Biochemist: The target is a bacterial PilZ domain-containing protein: MGEMTQSLEISGVLVNENADSIPCKLVHVSEKGYLEIYTLDPVALGSRFQLVIQTPKIRTGLKVTSVRELGDSYHVEALPEESAMSIKAKIVEQKVRGFLK

The starting binder is a nanobody: DVQLVESGGGLVQAGGSLGLSCAASGTLGFPSRVGWYRQAPGKQREMVATSTSVGRTTYADSAKGRFTISRDNAKNTVYLQMNSLKPEDTAVYYCNYKPLRSTGEGQDYWGQGTQVTVSS

Folding the sequences together gives this model.
């Protein structure tokens, strides 16, 4: 998939160790190994979450490496414990399956 | 494109209660935030209560303990239950919907407002 002309729109939640959840949207999987995520709630730099996405099924730890406030939302960069390329492959596979159905 | 229509406003005695409703013309997205805002004459619009699509709520200090935001996803409707109303709660109340878009920026959607007047 070409990265430069497409953004993802994969809805999910970030869950901390206290089971608090923050709604989020995964918008980019970088070839450099990080994820770009938008949230509606503040997220602290260096914090850890589980990223939970149901479709495709993804559950992986994240460490937040960058946070930028965008008024009422936040742009977050994070390093996943599951490799970024494995995450991207799951997303691509899901799109192909949805198309063929 | 989502349209929001508020209802339930009116005149009420101090100490009374009112329930506001906000009906959305389509499915409210996930992730998103919904909220109630109010504007009294000569004042800036202020947040009263918000709720994210996973149920995290935030209240203005003036509303805490008296107001409750809730959401019925099956009806695409947002509610504000207002108890123990005071004259200073008199304002036009607006429903707001903010979807979280892939760009991180988004156009807020607003209703037309419903007047709440609290008499002493």
């Amino acid at each position: 998939m070409g990265e430069m002309t497409q953004s993802l729109e994969i809805s999910g939640v970030l869950v901390n160790e206290n089971a608090d959840s923050i709604p989020c949207k995964l918008v980019h999987v970088s070839e450099k190994g990080y994820l770009e995520i938008y949230t509606l709630d503040p997220v602290a730099l260096g914090s850890r979450f589980q990223l939970v996405i149901q479709t495709p099924k993804i559950r992986t730890g994240l460490k937040v490496t960058s946070v930028r406030e965008l008024g009422d939302s936040y742009h977050v960069e994070a390093l996943p414990e599951e490799s970024a390329m494995s995450i991207k492959a799951k997303i691509v596979e899901q799109k192909v399956r949805g198309f063929l159905k | 494109d989502v349209q929001l229509v508020e209802s339930g406003g009116g005149l009420v005695q101090a100490g009374g209660s009112l329930g506001l409703s906000c009906a959305a013309s389509g499915t409210l997205g996930f992730p998103s935030r919904v909220g109630w805002y109010r504007q009294a004459p000569g004042k800036q619009r202020e947040m009263v209560a918000t709720s994210t699509s996973v149920g995290r709520t935030t209240y203005a200090d003036s509303a805490k303990g008296r107001f409750t935001i809730s959401r019925d996803n099956a009806k695409n409707t947002v509610y504000l239950q207002m108890n123990s109303l005071k004259p200073e709660d008199t304002a036009v109340y607006y429903c707001n919907y903010k979807p979280l878009r892939s760009t991180g920026e988004g156009q807020d959607y607003w209703g037309q407002g419903t007047q709440v007047t609290v008499s002493s």

How does it sit?

Structural biologist: All three CDR loops take part, numbered here sequentially along the chain. In CDR1, Phe30 and Pro31 meet target Ser11, and Arg33 hydrogen-bonds to the backbone of target Leu40. In CDR2, Thr52 and Val54 rest on target Pro23, while Arg56 forms a salt bridge with target Asp41. CDR3 lays Leu100 against target Cys24, Lys25 and Tyr38 through Leu40. Every structure and outcome here is computed, and none is confirmed by experiment.

Biochemist: Any binding penalty from Lys98Arg with Leu100Val?

Structural biologist: Yes, a predicted penalty, so the start remains the running best. Lys98 lies against target Asp72, and Leu100 fills a broad patch beside target Tyr38. The variant has no reliable pose, and either CDR3 mutation could be responsible.

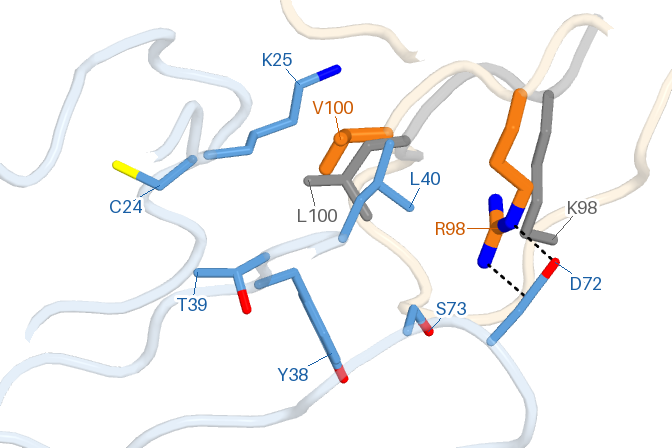
Leu100Val and Lys98Arg near target Tyr38, Leu40 and Asp72, with old side chains gray, new ones orange and target residues blue. These views use one predicted model apiece and draw its polar contacts as dashes; the text goes by what most predictions agree on, which may be fewer bonds.

Biochemist: What happens to binding if we go with Thr103Ser?

Structural biologist: Nothing really; the prediction is roughly unchanged, and threonine stays. Its backbone hydrogen bond to target Tyr38 fades to a glancing contact, while binder Phe30 picks up target Val13. The threonine methyl seems to matter little.

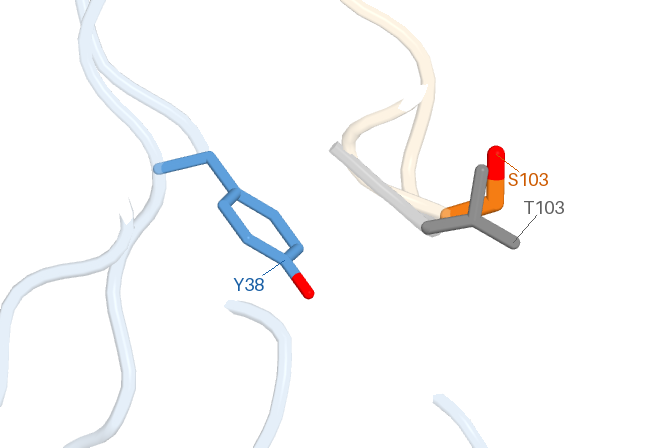
Thr103Ser beside target Tyr38.

Biochemist: How does Pro31Asp with Arg33Thr look for binding?

Structural biologist: Poor; predicted binding deteriorates. The pair removes the proline ring from target Ser11, Pro23 and Cys24, along with the long arginine that reaches target Leu40. No trustworthy pose shows which matters more.

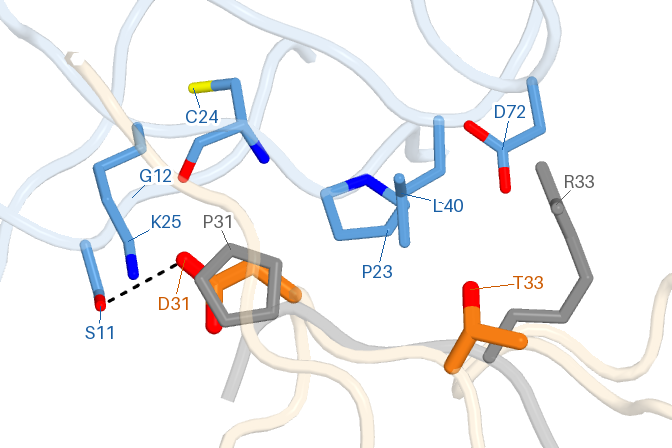
Pro31Asp and Arg33Thr near target Ser11, Pro23, Cys24 and Leu40.

Biochemist: Does Pro31Asn with Pro99Val carry a penalty?

Structural biologist: None; it's a large predicted bonus, and this becomes the running best. Asn31 keeps only target Ser11 of the proline's partners, and Val99 brushes target Leu40, where Pro99 has no steady contact. Binder Arg33 leaves that leucine. Binder Phe30 gives up its backbone bond to target Ser11 but spreads onto target Val13, Val52 and Gln54. Removing two rigid prolines may let the loops settle, though neither mutation can take the credit alone.

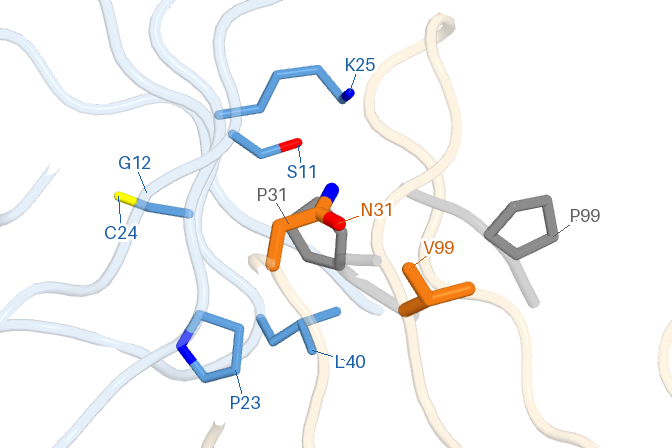
Pro31Asn and Pro99Val near target Ser11, Pro23, Cys24 and Leu40.

Biochemist: From there, what happens with Arg33Tyr and Lys98Phe?

Structural biologist: Predicted binding gets much weaker. In the running best, Arg33 lies on target Pro23 and pairs with target Asp41, while Lys98 rests on target Leu40. Two aromatics remove two positive charges near an acidic residue, a plausible cost, but the variant's placement is too uncertain to tell.

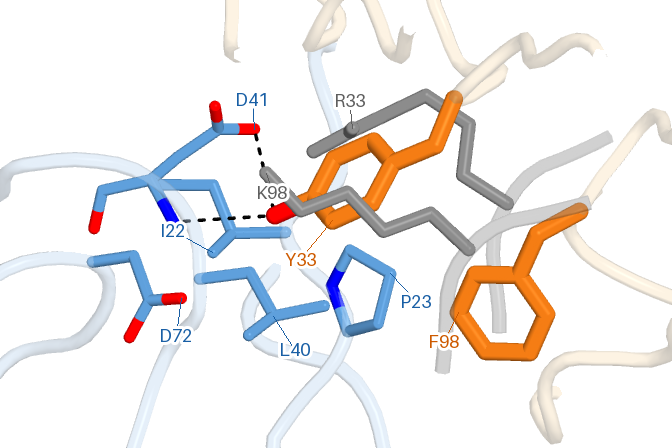
Arg33Tyr and Lys98Phe near target Pro23, Leu40 and Asp41.

Biochemist: How do Phe30Val, Thr103Leu and Gly104Thr look together?

Structural biologist: Very poor; modelled binding drops sharply, with no dependable pose. Phe30 covers target Ser11 to Val13 and Val52 to Gln54, more than a valine is likely to span. In CDR3, Thr103 only skims target Tyr38, but the Gly104 backbone bonds to target Ser73, and a side chain could disturb that.

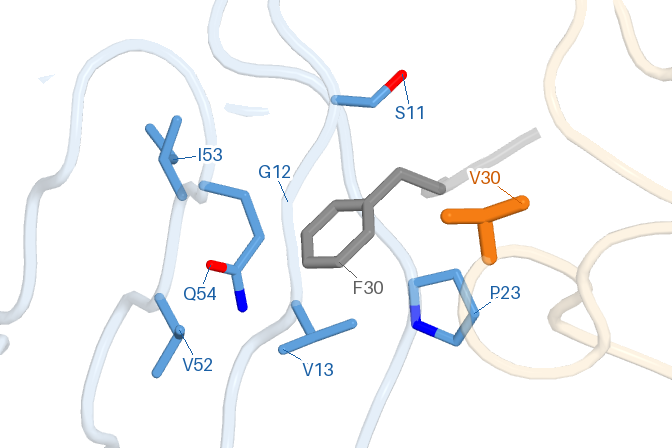
Phe30Val near target Ser11, Val13, Val52 and Gln54.

Biochemist: Any penalty from Ser32Phe?

Structural biologist: Yes, a heavy predicted one. This CDR1 serine only grazes target Pro23, yet with phenylalanine the complex no longer settles convincingly. The ring may be too bulky there, or may reshape the loop.

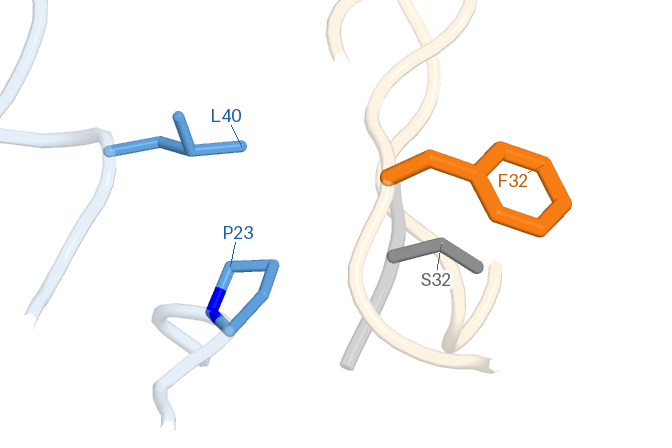
Ser32Phe near target Pro23 and Leu40.

Biochemist: What if we go with Phe30Leu, Gly104Met and Glu105Asn?

Structural biologist: Computed binding gets far weaker, and the pose is unreliable. Glu105 makes only faint contact with target Asp72 and Ser73. As in the earlier triple mutation, both the Phe30 ring and the flexible Gly104 are gone, so suspicion falls on them without separating them.

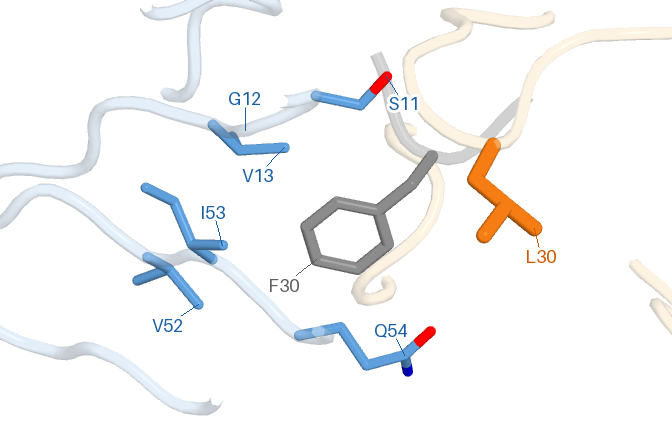
Phe30Leu, with the variant laid onto the earlier design's pose, near target Val13, Val52 and Gln54.

Biochemist: How does Gly106Val look?

Structural biologist: Promising: predicted binding improves, giving a new running best. The glycine offers a backbone hydrogen bond to target Asp72, whereas valine packs against both that residue and target Leu40, probably a useful hydrophobic contact for CDR3. CDR1 adjusts too: Phe30 trades target Val52 and Gln54 for Pro23, and Asn31 gains a bond to the backbone of target Cys24.

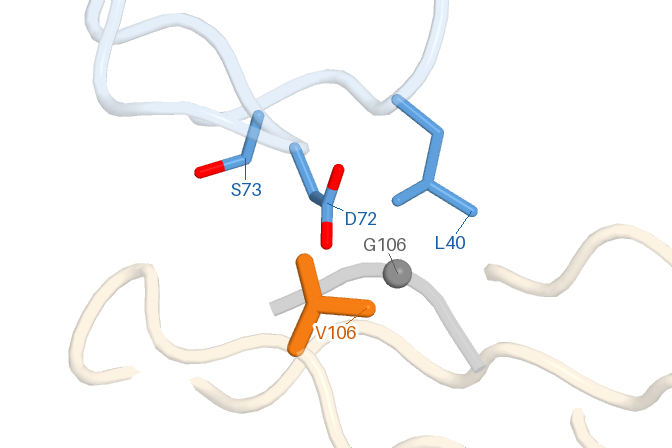
Gly106Val beside target Leu40, Asp72 and Ser73.

Biochemist: Is there a cost to Lys98Tyr with Ser102Glu?

Structural biologist: Yes, a large one in the prediction. Ser102 sits against target Glu9, so glutamate there brings two negative charges together, and they probably repel. Tyr98 makes little contact, much like the lysine, but binder Val106 loses its hold on target Leu40. Both mutations may contribute.

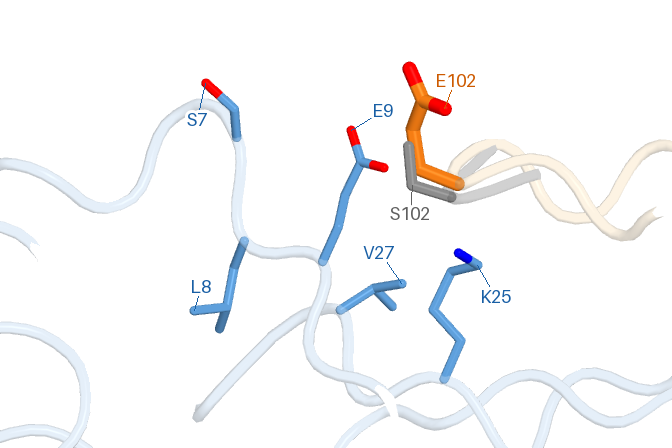
Ser102Glu near target Glu9 and Lys25.

Biochemist: What happens with Asn31Tyr and Val106Leu?

Structural biologist: Binding is expected to weaken greatly. Asn31 hydrogen-bonds to target Ser11 and Cys24, and Val106 fits against target Leu40 and Asp72. Both replacements are larger, so crowding is possible, but there is no credible pose to inspect.

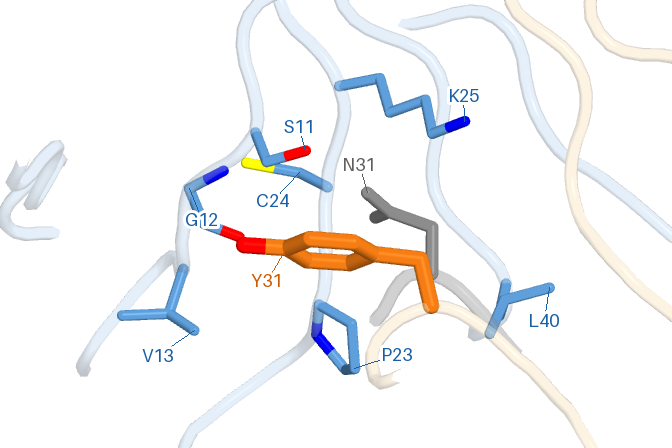
Asn31Tyr near target Ser11, Cys24 and Lys25.

Biochemist: How about Asn31Thr, Leu100Trp and Thr103Glu?

Structural biologist: Very poor; predicted binding falls steeply, and the arrangement is unresolved. This step removes the hydrogen-bonding amide of Asn31, puts a big ring where leucine meets target Tyr38 and Leu40, and adds charge where Thr103 bonds to that tyrosine. Any of these could hurt.

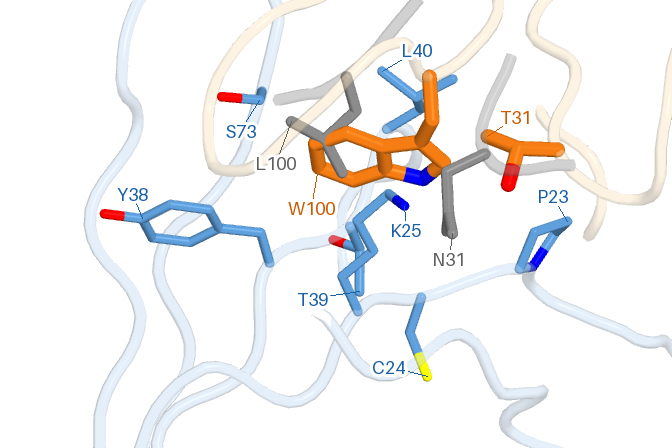
Leu100Trp and Asn31Thr near target Cys24, Lys25, Tyr38 and Leu40.

Biochemist: Any penalty from Asn31Arg with Gly104Ser?

Structural biologist: Yes, a severe predicted penalty. Asn31 lies against target Lys25, where a long, positive arginine could be unwelcome, and serine may strain the turn that bonds to target Ser73. With no firm pose, both ideas are guesses.

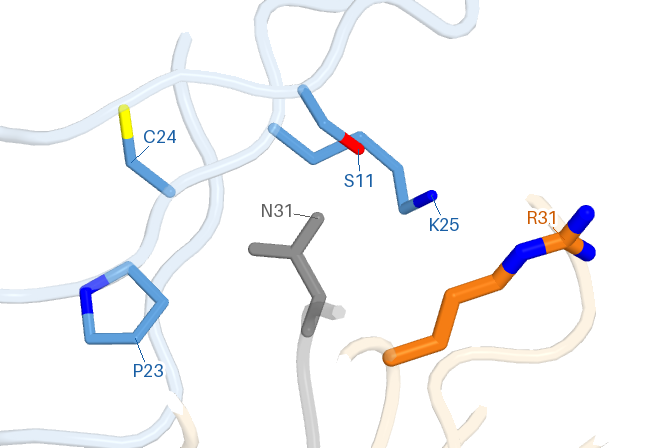
Asn31Arg, with the variant laid onto the earlier design's pose, near target Ser11, Cys24 and Lys25.

Biochemist: What happens if we go with Asn31Asp alone?

Structural biologist: Very little; predicted binding holds level, and asparagine stays. Aspartate keeps the hydrogen bond to target Ser11 and swaps the one to target Cys24 for a salt bridge with target Lys25. Nearby, binder Phe30 shifts back toward target Val52, and binder Arg33 loses a bond to target Leu40. These exchanges seem to cancel. Aspartate's fit here also hints that Arg33Thr is the trouble in their earlier pairing, though the background differs.

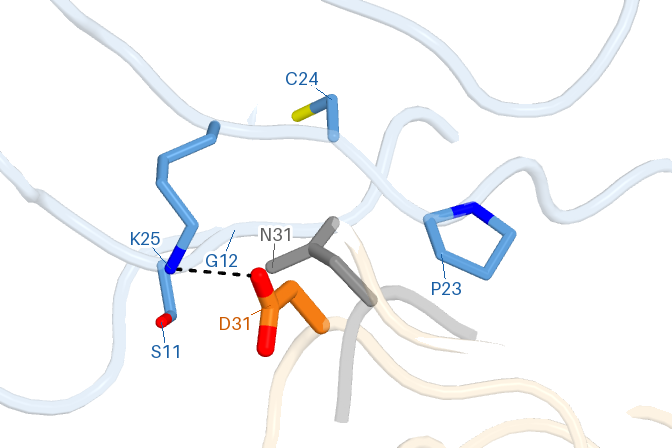
Asn31Asp beside target Ser11, Cys24 and Lys25.

Biochemist: How does Val54His with Thr103Val look?

Structural biologist: Poor; modelled binding deteriorates sharply. Val54 sits on target Ser21 and Pro23, but the larger, more polar histidine only skims target Val13 and Val52. Val103 lacks the backbone bond to target Tyr38, and binder Asn31 lets go of target Cys24. Since Ser103 loses the same tyrosine bond harmlessly, histidine is the likelier cause.

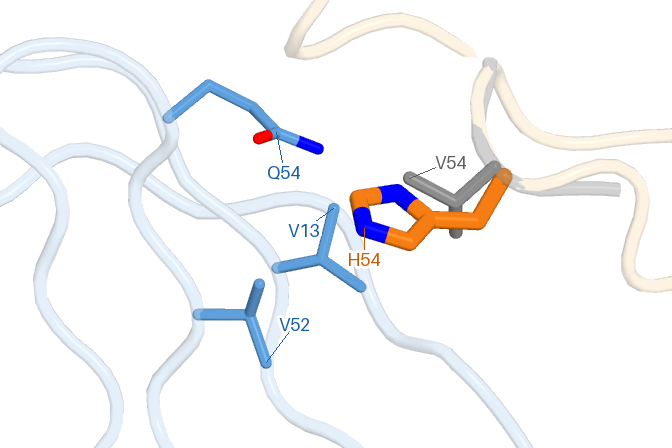
Val54His, with the old binder laid onto the new pose, near target Val13, Val52 and Gln54.

Biochemist: Do Thr52Arg, Val54Trp and Leu100Trp bring a penalty?

Structural biologist: Yes, a large computed one, with no convincing placement. Thr52 and Val54 lie on target Pro23, and Leu100 against target Tyr38 and Leu40. Three much bigger side chains may simply hold the surfaces apart.

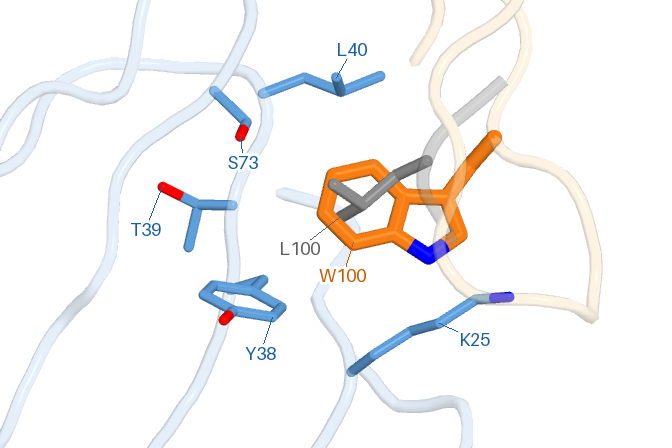
Leu100Trp near target Lys25, Tyr38 and Leu40.

Biochemist: What happens with Arg56Tyr, Leu100Val and Arg101Leu?

Structural biologist: Predicted binding improves, and this becomes the running best. Arg56 by now hardly reaches the target, whereas tyrosine lays its ring across target Val15, Ala19, Asp20 and Ser21. Val100 keeps target Tyr38 and Leu40, exchanging Lys25 and Thr39 for Cys24. Position 101 stays peripheral, and binder Phe30 regains target Val52 and Gln54. The tyrosine is the most visible gain, though it isn't isolated. Val100's fit also casts suspicion on Lys98Arg in the first step, albeit in a different background.

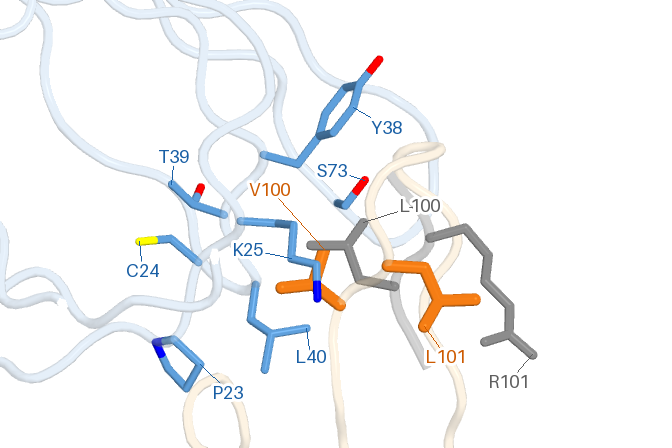
Leu100Val and Arg101Leu near target Cys24, Lys25, Tyr38 and Leu40.

Biochemist: How does Val100Ile look?

Structural biologist: Unremarkable, with predicted binding about the same, so valine stays. Isoleucine keeps target Cys24, Tyr38 and Leu40 and adds Thr39. The extra carbon apparently fits without buying anything.

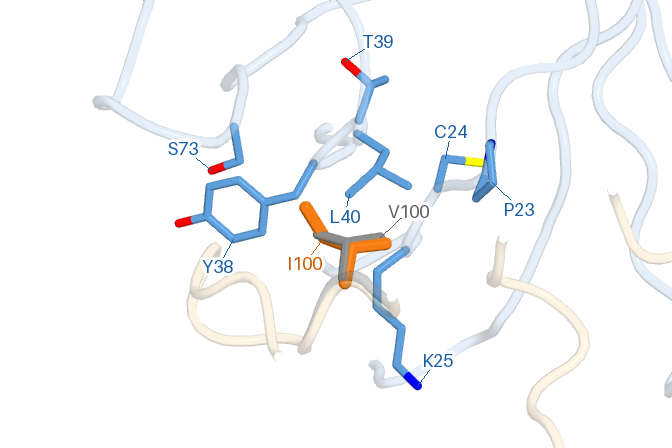
Val100Ile near target Cys24, Tyr38, Thr39 and Leu40.

Biochemist: Which design comes out best overall?

Structural biologist: The one carrying Pro31Asn, Arg56Tyr, Pro99Val, Leu100Val, Arg101Leu and Gly106Val. It has a confidently modelled interface and is predicted to bind far better than the start: DVQLVESGGGLVQAGGSLGLSCAASGTLGFNSRVGWYRQAPGKQREMVATSTSVGYTTYADSAKGRFTISRDNAKNTVYLQMNSLKPEDTAVYYCNYKVVLSTGEVQDYWGQGTQVTVSS

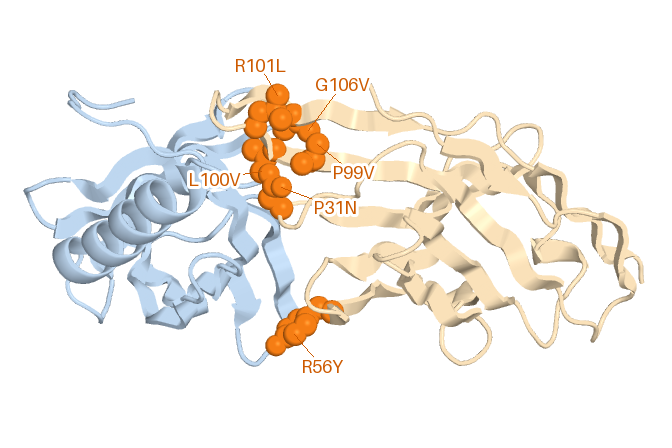
The whole final complex, with the target pale blue, the binder pale orange and side chains that differ from the start as orange spheres.

Biochemist: So what does this target want from a binder?

Structural biologist: The predictions favor aromatic rings on two patches: binder Phe30 over target Val13 and Val52, and binder Tyr56 over target Val15 and Ala19 to Ser21. Around target Leu40 they favor compact aliphatic side chains, with valine or isoleucine at binder position 100 and valine at 106, the one gain traced to a single mutation.

Among the binder's polar contacts, they favor asparagine or aspartate at 31 for target Ser11, Arg33 for target Asp41, and Thr52 for target Ser21 and Pro23. Keeping Val54, Lys98 and Gly104 also looks prudent, as every variant replacing one of them is predicted to bind worse.

They disfavor phenylalanine at binder position 32, an acid at 102 facing target Glu9, and bulky residues at 31, 52, 54 or 100. Apart from position 32, those warnings come from combined mutations and are correspondingly less certain.